The surface that the binder covers on the flagellar chaperone FliS, from Bacillales, is mostly helical and mostly greasy, with charged residues around it. The binder is a nanobody, a single antibody domain that reaches its target mainly through three loops, CDR1, CDR2 and CDR3. Structures and outcomes alike are computed: each verdict condenses a prediction model's view of the interface and is not a laboratory measurement. Residues are numbered sequentially along each chain.

Target, FliS: MIQSQRNKYMENTVQNATPAQLLIMLIDGATRFCKMGISAIEQKNHAEANLNLGKVQDIVSELIITLDRESSVADGLLRLYEYFNFRLTEANIQKKVEPAQEVLGYLLELKEVWIQAAKSSLAGPAASNVLQHG
Binder, starting design: QVQLVESGGGLVQSGDSLRLSCTASGRISDFVFMGWYRQAPGKRRELVADIFQGDYKPYADSVKGRFTISRDNTKDTVYLQMNSLKPEDTAVYYCNALDLSAFKLYWGKGTQVTVSS

Backbone model:
């Protein structure tokens, strides 16, 4: 009962976020878990590494689900997200930080892309036609 | 502005081999991946193979064991070796590359591969 009401509230909140805001929220979570996974590998804490890298993969699944399939980069982003899953598995199995550090680098690049998109949609009509909210 | 130029297509018989090449006007080490799509007449474009900087090479199930993707960073070129060709491999083959910092997926003009039975 309570769990069902929480899930409905969570769905409603996600449905009201702008596309760029949702993607930034997902990337921020993935970034935090990826950093924690890297730290866990460095500390030889295999249980924490598995947990945190798995959470990054869960967020990558959400990135795939929310992907705008009409975008000209959609096919490329899908291949990139599959690559993230491959490298995160490699980092966790081999207990190596380098594959996870690569994923972190790409996540930070994606965050910058979506921050710029969010800034463009917030500009008022007088600032620029390119920056208008639709 | 990156250009991708495919070559190596042609008309062959079932069971033959071909090697496709895709040469970039920029450094291929700057792309997250390069890869190959194909489109047969009346069908949607489909992924054939990719090659990532970490040498991860996903293949479509229909070409596994027959096709091999490879790269030469000194020539800024990606290759698709196609063995045991079948009539269903007939398509226009397109090279593509993901430039994440530019947030662009580049496409070549395509090269025709025709496999006669």
């Amino acid at each position: 009962m309570i769990q069902s009401q929480r899930n409905k509230y969570m769905e409603n909140t996600v449905q009201n976020a702008t596309p760029a805001q949702l993607l930034i929220m997902l990337i921020d979570g993935a970034t935090r878990f990826c950093k924690m996974g890297i730290s866990a590998i460095e500390q030889k804490n295999h249980a924490e590494a598995n947990l945190n890298l798995g959470k990054v993969q869960d967020i990558v699944s959400e990135l795939i689900i929310t992907l705008d399939r009409e975008s000209s980069v959609a096919d490329g982003l899908l291949r990139l997200y599959e690559y993230f899953n491959f490298r995160l598995t490699e980092a966790n199995i081999q207990k190596k930080v380098e594959p996870a550090q690569e994923v972190l680098g790409y996540l930070l690049e994606l965050k910058e892309v979506w921050i710029q998109a969010a800034k463009s949609s917030l500009a008022g009509p007088a600032a620029s036609n390119v920056l208008q909210h639709g | 502005q990156v250009q991708l130029v495919e070559s190596g297509g042609g008309l062959v018989q079932s069971g033959d081999s071909l090697r496709l090449s895709c040469t970039a006007s920029g450094r291929i080490s700057d792309f997250v991946f390069m890869g190959w799509y194909r489109q047969a007449p009346g069908k949607r474009r489909e992924l054939v193979a990719d090659i990532f900087q970490g040498d991860y090479k996903p293949y479509a199930d229909s070409v596994k064991g027959r096709f091999t993707i490879s790269r030469d960073n000194t020539k800024d070129t990606v290759y698709l070796q196609m063995n045991s060709l079948k009539p269903e491999d007939t398509a226009v083959y397109y090279c593509n590359a993901l430039d994440l910092s530019a947030f662009k997926l580049y496409w070549g003009k395509g090269t025709q591969v025709t496999v006669s039975s």

Two helical stretches of the target form the site. One supplies V73, G76, L77, L80, Y83 and F86, with the charged D75, R79, R87 and E90 among them. The other supplies Y106, E109, L110, V113 and W114. In the starting model, the binder's CDR3 residues L98, L100, F103 and L105 lie on the greasy part. V32 and F33 of CDR1 and F52 and Y56 of CDR2 cover R79, Y83, F86, Y106 and G76, while the binder's D50 forms a salt bridge with the target's R79.

Variant 1: V32E + F52Q

What happens when two greasy contacts become polar? In the starting design, V32 in CDR1 rests on the target's Y106, and F52 in CDR2 covers R79 and Y83. The changes bring in a negative charge and an amide.

Result: The modelled interface deteriorates badly, and the starting design remains the best so far. Neither new side chain is placed with confidence. A likely reason is that both give up greasy surface, though the pair cannot show which change costs more.

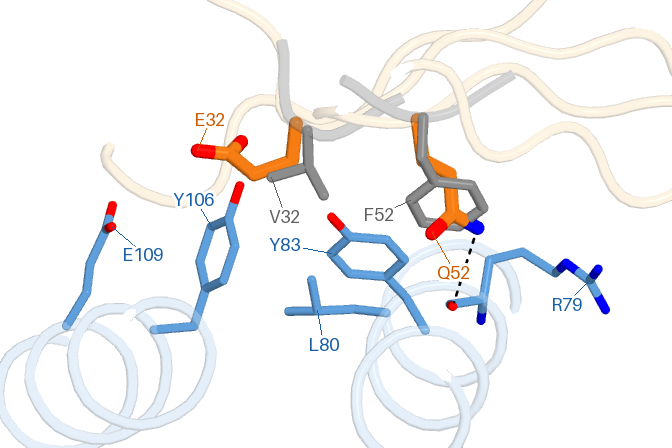
Close-up of V32E + F52Q, with the old side chains in gray, the new ones in orange and the target's R79, L80, Y83, Y106 and E109 in blue. In every panel, a dashed line is a polar contact in that particular model; the description keeps to bonds found in a majority of the models.

Variant 2: G54Y

Can a large aromatic side chain at the tip of CDR2 find something to hold? G54 has no steady contact with the target in the best design so far.

Result: The change is computed to be neither favorable nor unfavorable, and it is not carried forward. Y54 does reach the target's E102, but one contact at the rim, with a charged residue, probably adds little.

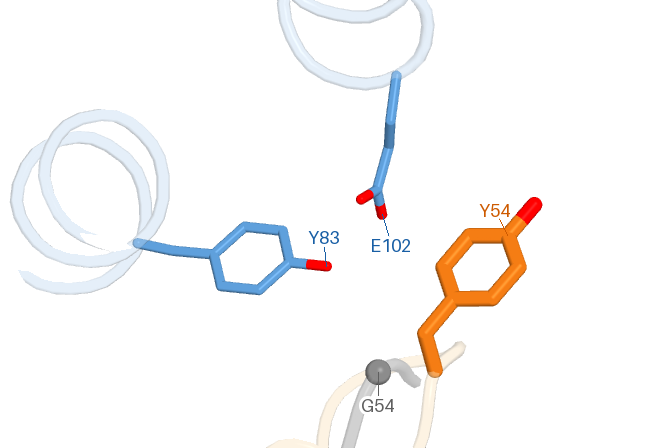
Close-up of G54Y, with the target's Y83 and E102.

Variant 3: F52L + K104Y

Does CDR2 need an aromatic ring at position 52, and can CDR3 use one at position 104? F52 covers the target's R79 and Y83, while K104 only grazes V73.

Result: The pair is inferior by the score, and the best design so far stands. L52 keeps Y83 but loses R79, Y104 touches V73 no more than the lysine did, and the binder's L98 gains G76. The smaller side chain at 52 may explain the loss, but the changes are not separated.

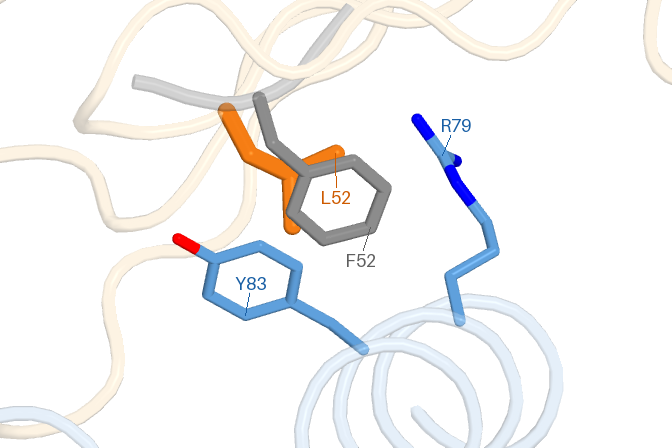
Close-up of F52L, with the target's R79 and Y83.

Variant 4: L98Q

What if a CDR3 leucine becomes a polar side chain of similar size? L98 sits against the target's L80, within the greasy patch.

Result: This change is strongly disfavored by the calculation and is dropped. Q98 loses L80 and has only a marginal contact with G76. Nearby, Y37 lets go of D75 and L105 lets go of G76, while the backbone of the binder's G54 gains a hydrogen bond to Y83. An amide is probably a poor partner for this greasy surface, and here it is the only change.

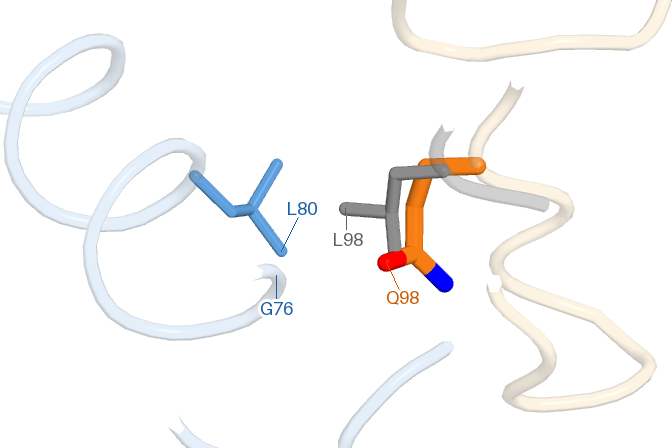
Close-up of L98Q, with the target's G76 and L80.

Variant 5: V32I + L100I

Can small changes of shape improve two greasy contacts? V32 rests on the target's Y106. L100, in CDR3, touches L80, Y106, E109 and L110.

Result: The pair is expected to reduce affinity, and neither change is kept. Yet I32 adds L80 and Y83 to its contact with Y106, and I100 touches the same four residues as before. The contacts therefore do not explain the result.

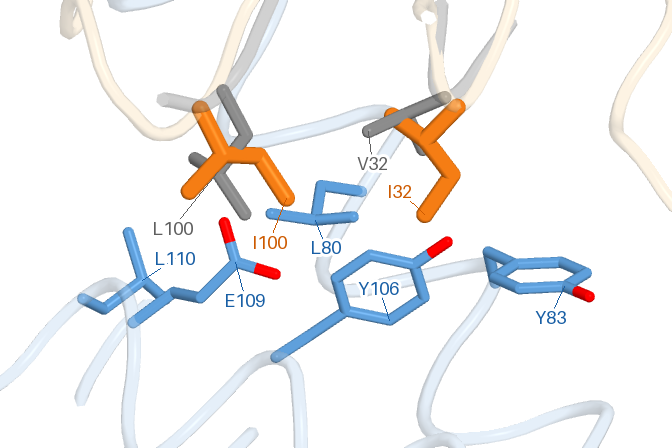
Close-up of V32I + L100I, with the target's L80, Y83, Y106, E109 and L110.

Variant 6: L98F

Position 98 again: what does an aromatic ring do where leucine touches only the target's L80?

Result: The modelled interface improves, and L98F is carried forward into the best design so far. F98 keeps L80 and adds V73, G76 and L77. The larger greasy side chain probably covers more of the greasy patch.

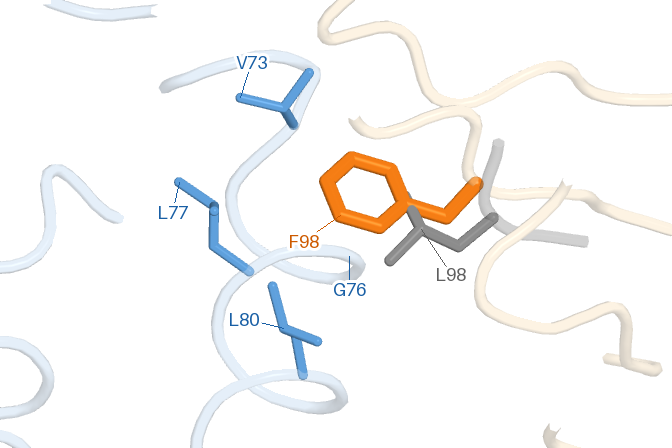
Close-up of L98F, with the target's V73, G76, L77 and L80.

Variant 7: Y56R + A102I

Would a positive charge serve in CDR2, alongside a bulkier residue in CDR3? Y56 lies on the target's Y83 and F86, and A102 has no steady contact.

Result: The pair is expected to reduce affinity by a large margin, and the best design so far is unchanged. R56 still touches Y83 and F86, I102 touches nothing steadily, and F103 gains L110. The contact list gives no clear cause; a charge set against two aromatic residues may be part of it.

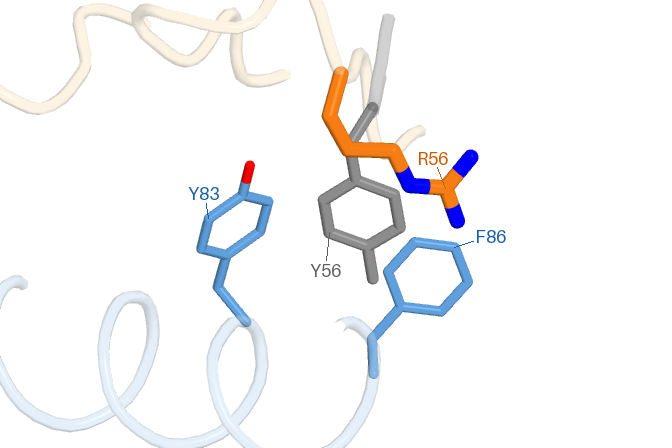
Close-up of Y56R, with the target's Y83 and F86.

Variant 8: F98Y + F103R

How much polarity can the greasy half of CDR3 take? F98 now covers the target's V73, G76, L77 and L80, while F103 covers V73, L77 and V113.

Result: The calculation disfavors this pair heavily, and it goes no further. Y98 keeps only G76 and L80, and R103 keeps only V113. F33 also loses G76 and L100 loses L80, though the backbone of G54 gains a hydrogen bond to Y83. Placing a charge and a hydroxyl on a greasy surface is a plausible cause, with the two shares unknown.

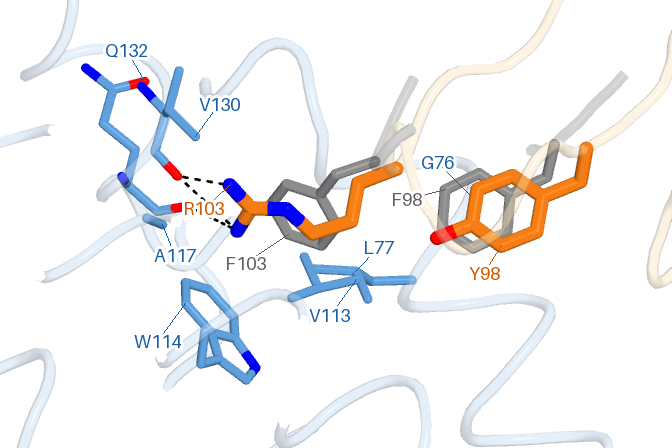
Close-up of F98Y + F103R, with the target's G76, L77, V113, W114, A117, V130 and Q132.

Variant 9: V32L

Does a slightly larger greasy residue in CDR1 reach further than V32, which touches the target's Y106?

Result: By the score this variant is far inferior, and valine stays. L32 does gain L80 while holding Y106, but F98 loses L80 and L100 loses Y106. The extra bulk perhaps disturbs its CDR3 neighbors, costing more than it brings.

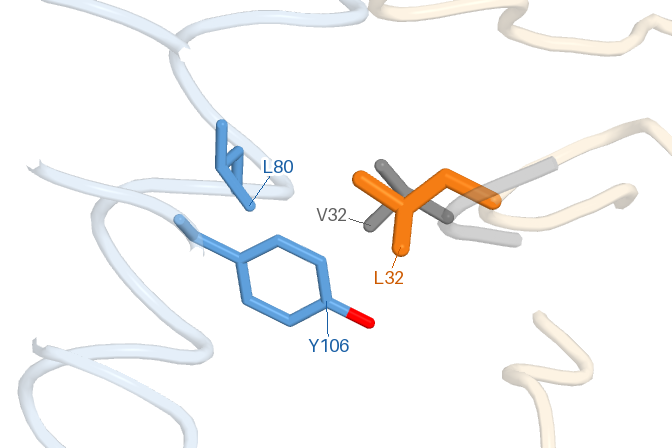
Close-up of V32L, with the target's L80 and Y106.

Variant 10: L100Y

Is a side chain that can both stack and form hydrogen bonds better at the center of CDR3? L100 touches the target's L80, Y106, E109 and L110.

Result: It is computed to be highly unfavorable, and L100 remains. Y100 keeps all four contacts and adds hydrogen bonds to the backbone of Y106 and L110, and F103 gains L110. But F98 loses L77 and L80. The larger, more polar side chain may fit only at its neighbor's expense.

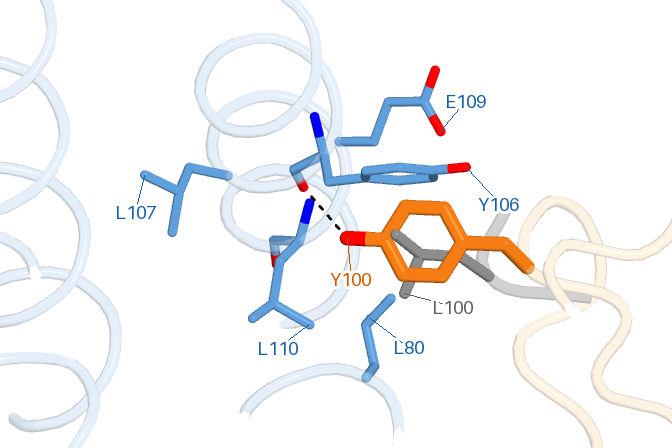
Close-up of L100Y, with the target's L80, Y106, L107, E109 and L110.

Variant 11: V32L + D50G

What if the leucine in CDR1 comes with the loss of a charge? V32 touches the target's Y106, and D50, in CDR2, forms the salt bridge with R79.

Result: The modelled interface deteriorates sharply, and the best design so far holds. L32 touches L80 and Y106, while G50 touches nothing steadily. F33 loses G76 and F98 loses L80; the backbone of S101 gains a hydrogen bond to E109. Losing the salt bridge would plausibly hurt, but V32L is already very unfavorable alone, so the cost of D50G stays unknown.

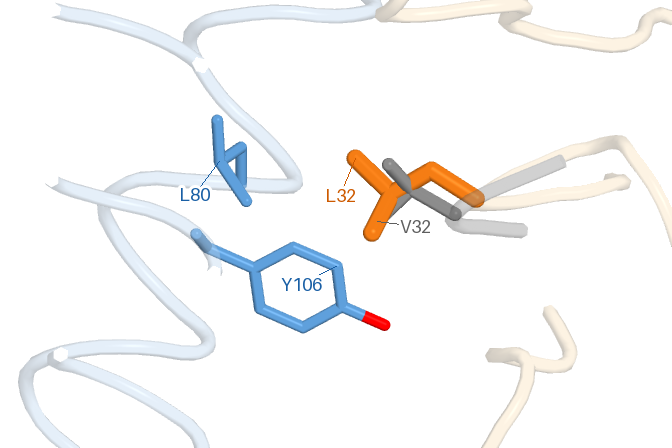
Close-up of V32L in the variant that also carries D50G, with the target's L80 and Y106.

Variant 12: F52Y + K104H

Does a hydroxyl on the aromatic ring at position 52 help? F52 covers the target's R79 and Y83, and K104 grazes V73.

Result: The score barely moves, so neither change is adopted. Y52 keeps Y83 and forms a hydrogen bond to the backbone of R79, while H104 only grazes V73. The new bond may simply offset the packing lost on R79.

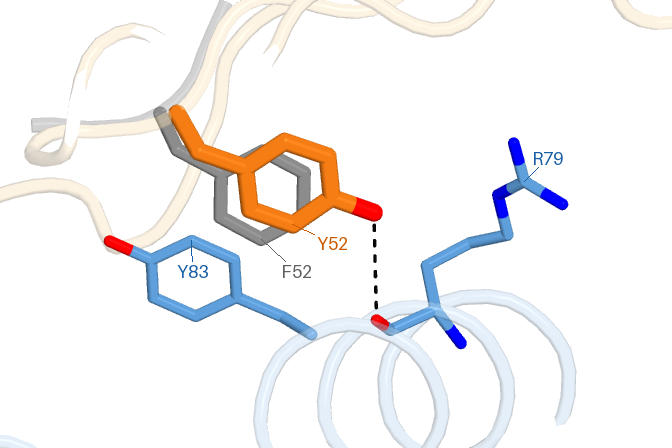
Close-up of F52Y, with the target's R79 and Y83.

Variant 13: D55G + Y56I

Can CDR2 do without a charge and an aromatic ring side by side? D55 has no steady contact, and Y56 lies on the target's Y83 and F86.

Result: The pair is expected to enhance affinity, and both changes are carried forward. I56 keeps Y83 and exchanges F86 for R87, while G55 still touches nothing. P58 gains Y83 and F103 gains V130, but F98 loses L80 and L100 loses Y106. With contacts both gained and lost, the cause is unclear, and the credit cannot be divided.

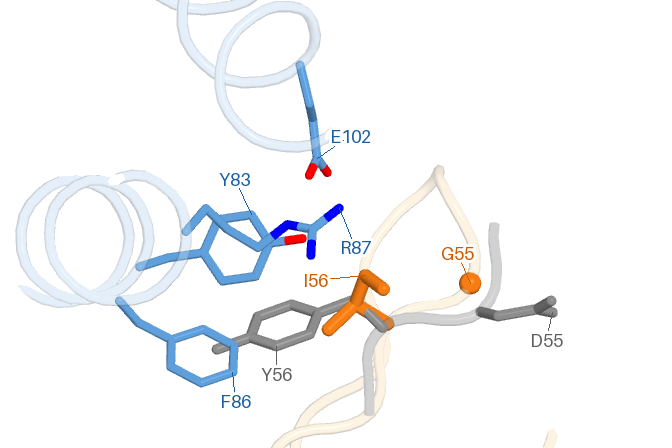
Close-up of D55G + Y56I, with the old binder laid onto the new pose and the target's Y83, F86, R87 and E102.

Variant 14: F33L + P58F

What if an aromatic ring leaves CDR1 and another enters at the end of CDR2? F33 touches the target's G76 and R79, and P58 touches Y83.

Result: The calculation favors this pair, which becomes part of the best design so far. L33 keeps R79 only, while F58 covers Y83 and F86. F52 now reaches R79 and L80, and I56 regains F86; D50 loses some packing on R79, and F103 loses V130. The added aromatic surface beside Y83 and F86 is a likely source of the gain, but F33L is not tested apart from it.

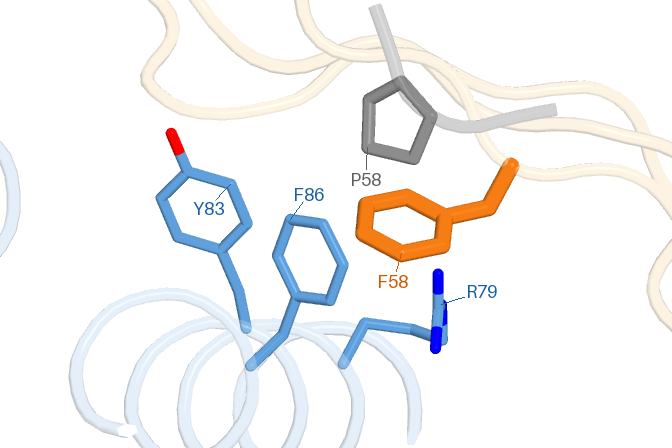
Close-up of P58F, with the target's R79, Y83 and F86.

Variant 15: L33V

Can position 33 shrink further? L33 touches the target's R79.

Result: The variant is computed to be on a par with the best design so far, which keeps its leucine. V33 has no steady contact with the target, so the touch on R79 seems to contribute little here.

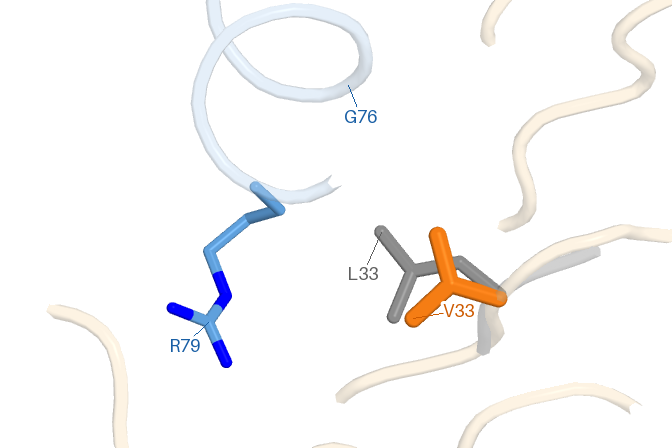
Close-up of L33V, with the target's G76 and R79.

Variant 16: F52I

Is the ring at position 52 needed now that F58 lies nearby? F52 covers the target's R79, L80 and Y83.

Result: Again there is no real difference in the score, and F52 is retained. I52 holds only Y83, and I56 loses F86. The remaining greasy contact may be enough.

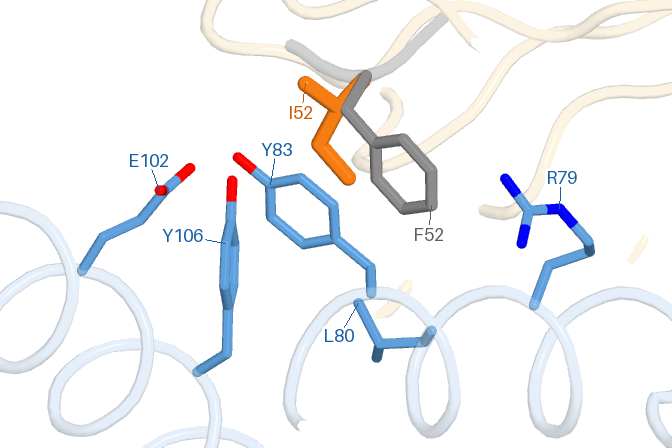
Close-up of F52I, with the target's R79, L80, Y83, E102 and Y106.

Variant 17: F58I + L100F

What if the ring at 58 is removed and one is placed at 100? F58 covers the target's Y83 and F86, and L100 touches L80, Y106, E109 and L110.

Result: The pair is computed to be very unfavorable, and it is rejected. I58 scarcely meets Y83, while F100 keeps all four contacts of the leucine. Y37 gains packing on R79, and N96 gains a hydrogen bond with it. Losing aromatic surface at 58 is a plausible cause, but the larger residue at 100 may share it.

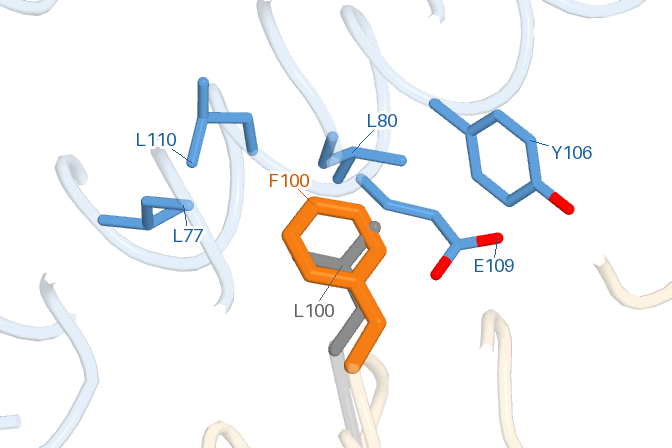
Close-up of L100F, with the target's L77, L80, Y106, E109 and L110.

The overall best is the design reached with F33L + P58F, which also carries L98F, D55G and Y56I. It is predicted to be far superior to the starting design, with a confidently modelled interface.

Binder, final design: QVQLVESGGGLVQSGDSLRLSCTASGRISDFVLMGWYRQAPGKRRELVADIFQGGIKFYADSVKGRFTISRDNTKDTVYLQMNSLKPEDTAVYYCNAFDLSAFKLYWGKGTQVTVSS

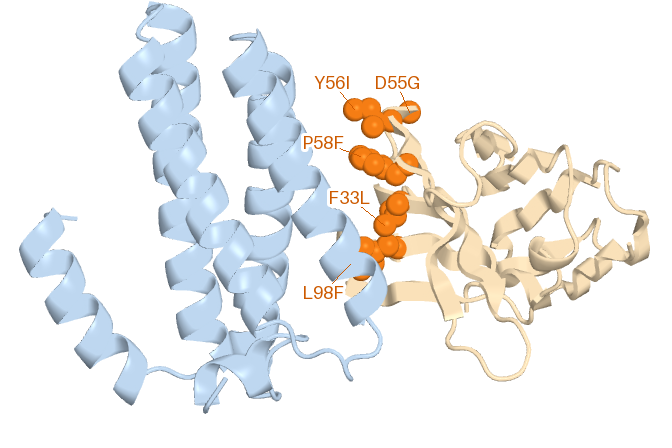
The whole final complex, with the target in pale blue, the binder in pale orange and the side chains that differ from the start as orange spheres.

What this target wants from a binder, as far as the predictions show, is a greasy CDR3 core with a well-fitted CDR2 beside it. At 98, phenylalanine is favored over leucine, covering V73, G76, L77 and L80, while glutamine is strongly disfavored. At 100, leucine is the safest choice: tyrosine alone fares far worse, and isoleucine and phenylalanine appear only in losing pairs. F103 supplies more greasy cover over V73, L77 and V113; arginine there was tried only together with F98Y, and that pair fared badly.

In CDR2, phenylalanine at 58 and isoleucine at 56 suit the surface around Y83 and F86, though each arrived with a partner change. Position 52 is tolerant: isoleucine matches phenylalanine in the later design, and tyrosine does no harm in its pair. In CDR1, valine at 32 is best left alone, since leucine is much worse despite touching more of the target. Position 33 seems undemanding, with leucine and valine level. Keeping D50 opposite R79 is sensible charge pairing, but its worth is never isolated.

The predictions advise against polar or charged side chains on the greasy patch, and against judging a change by its own contacts alone. L100Y and V32L both gain contacts of their own while their neighbors lose some, and both are predicted to weaken the interface.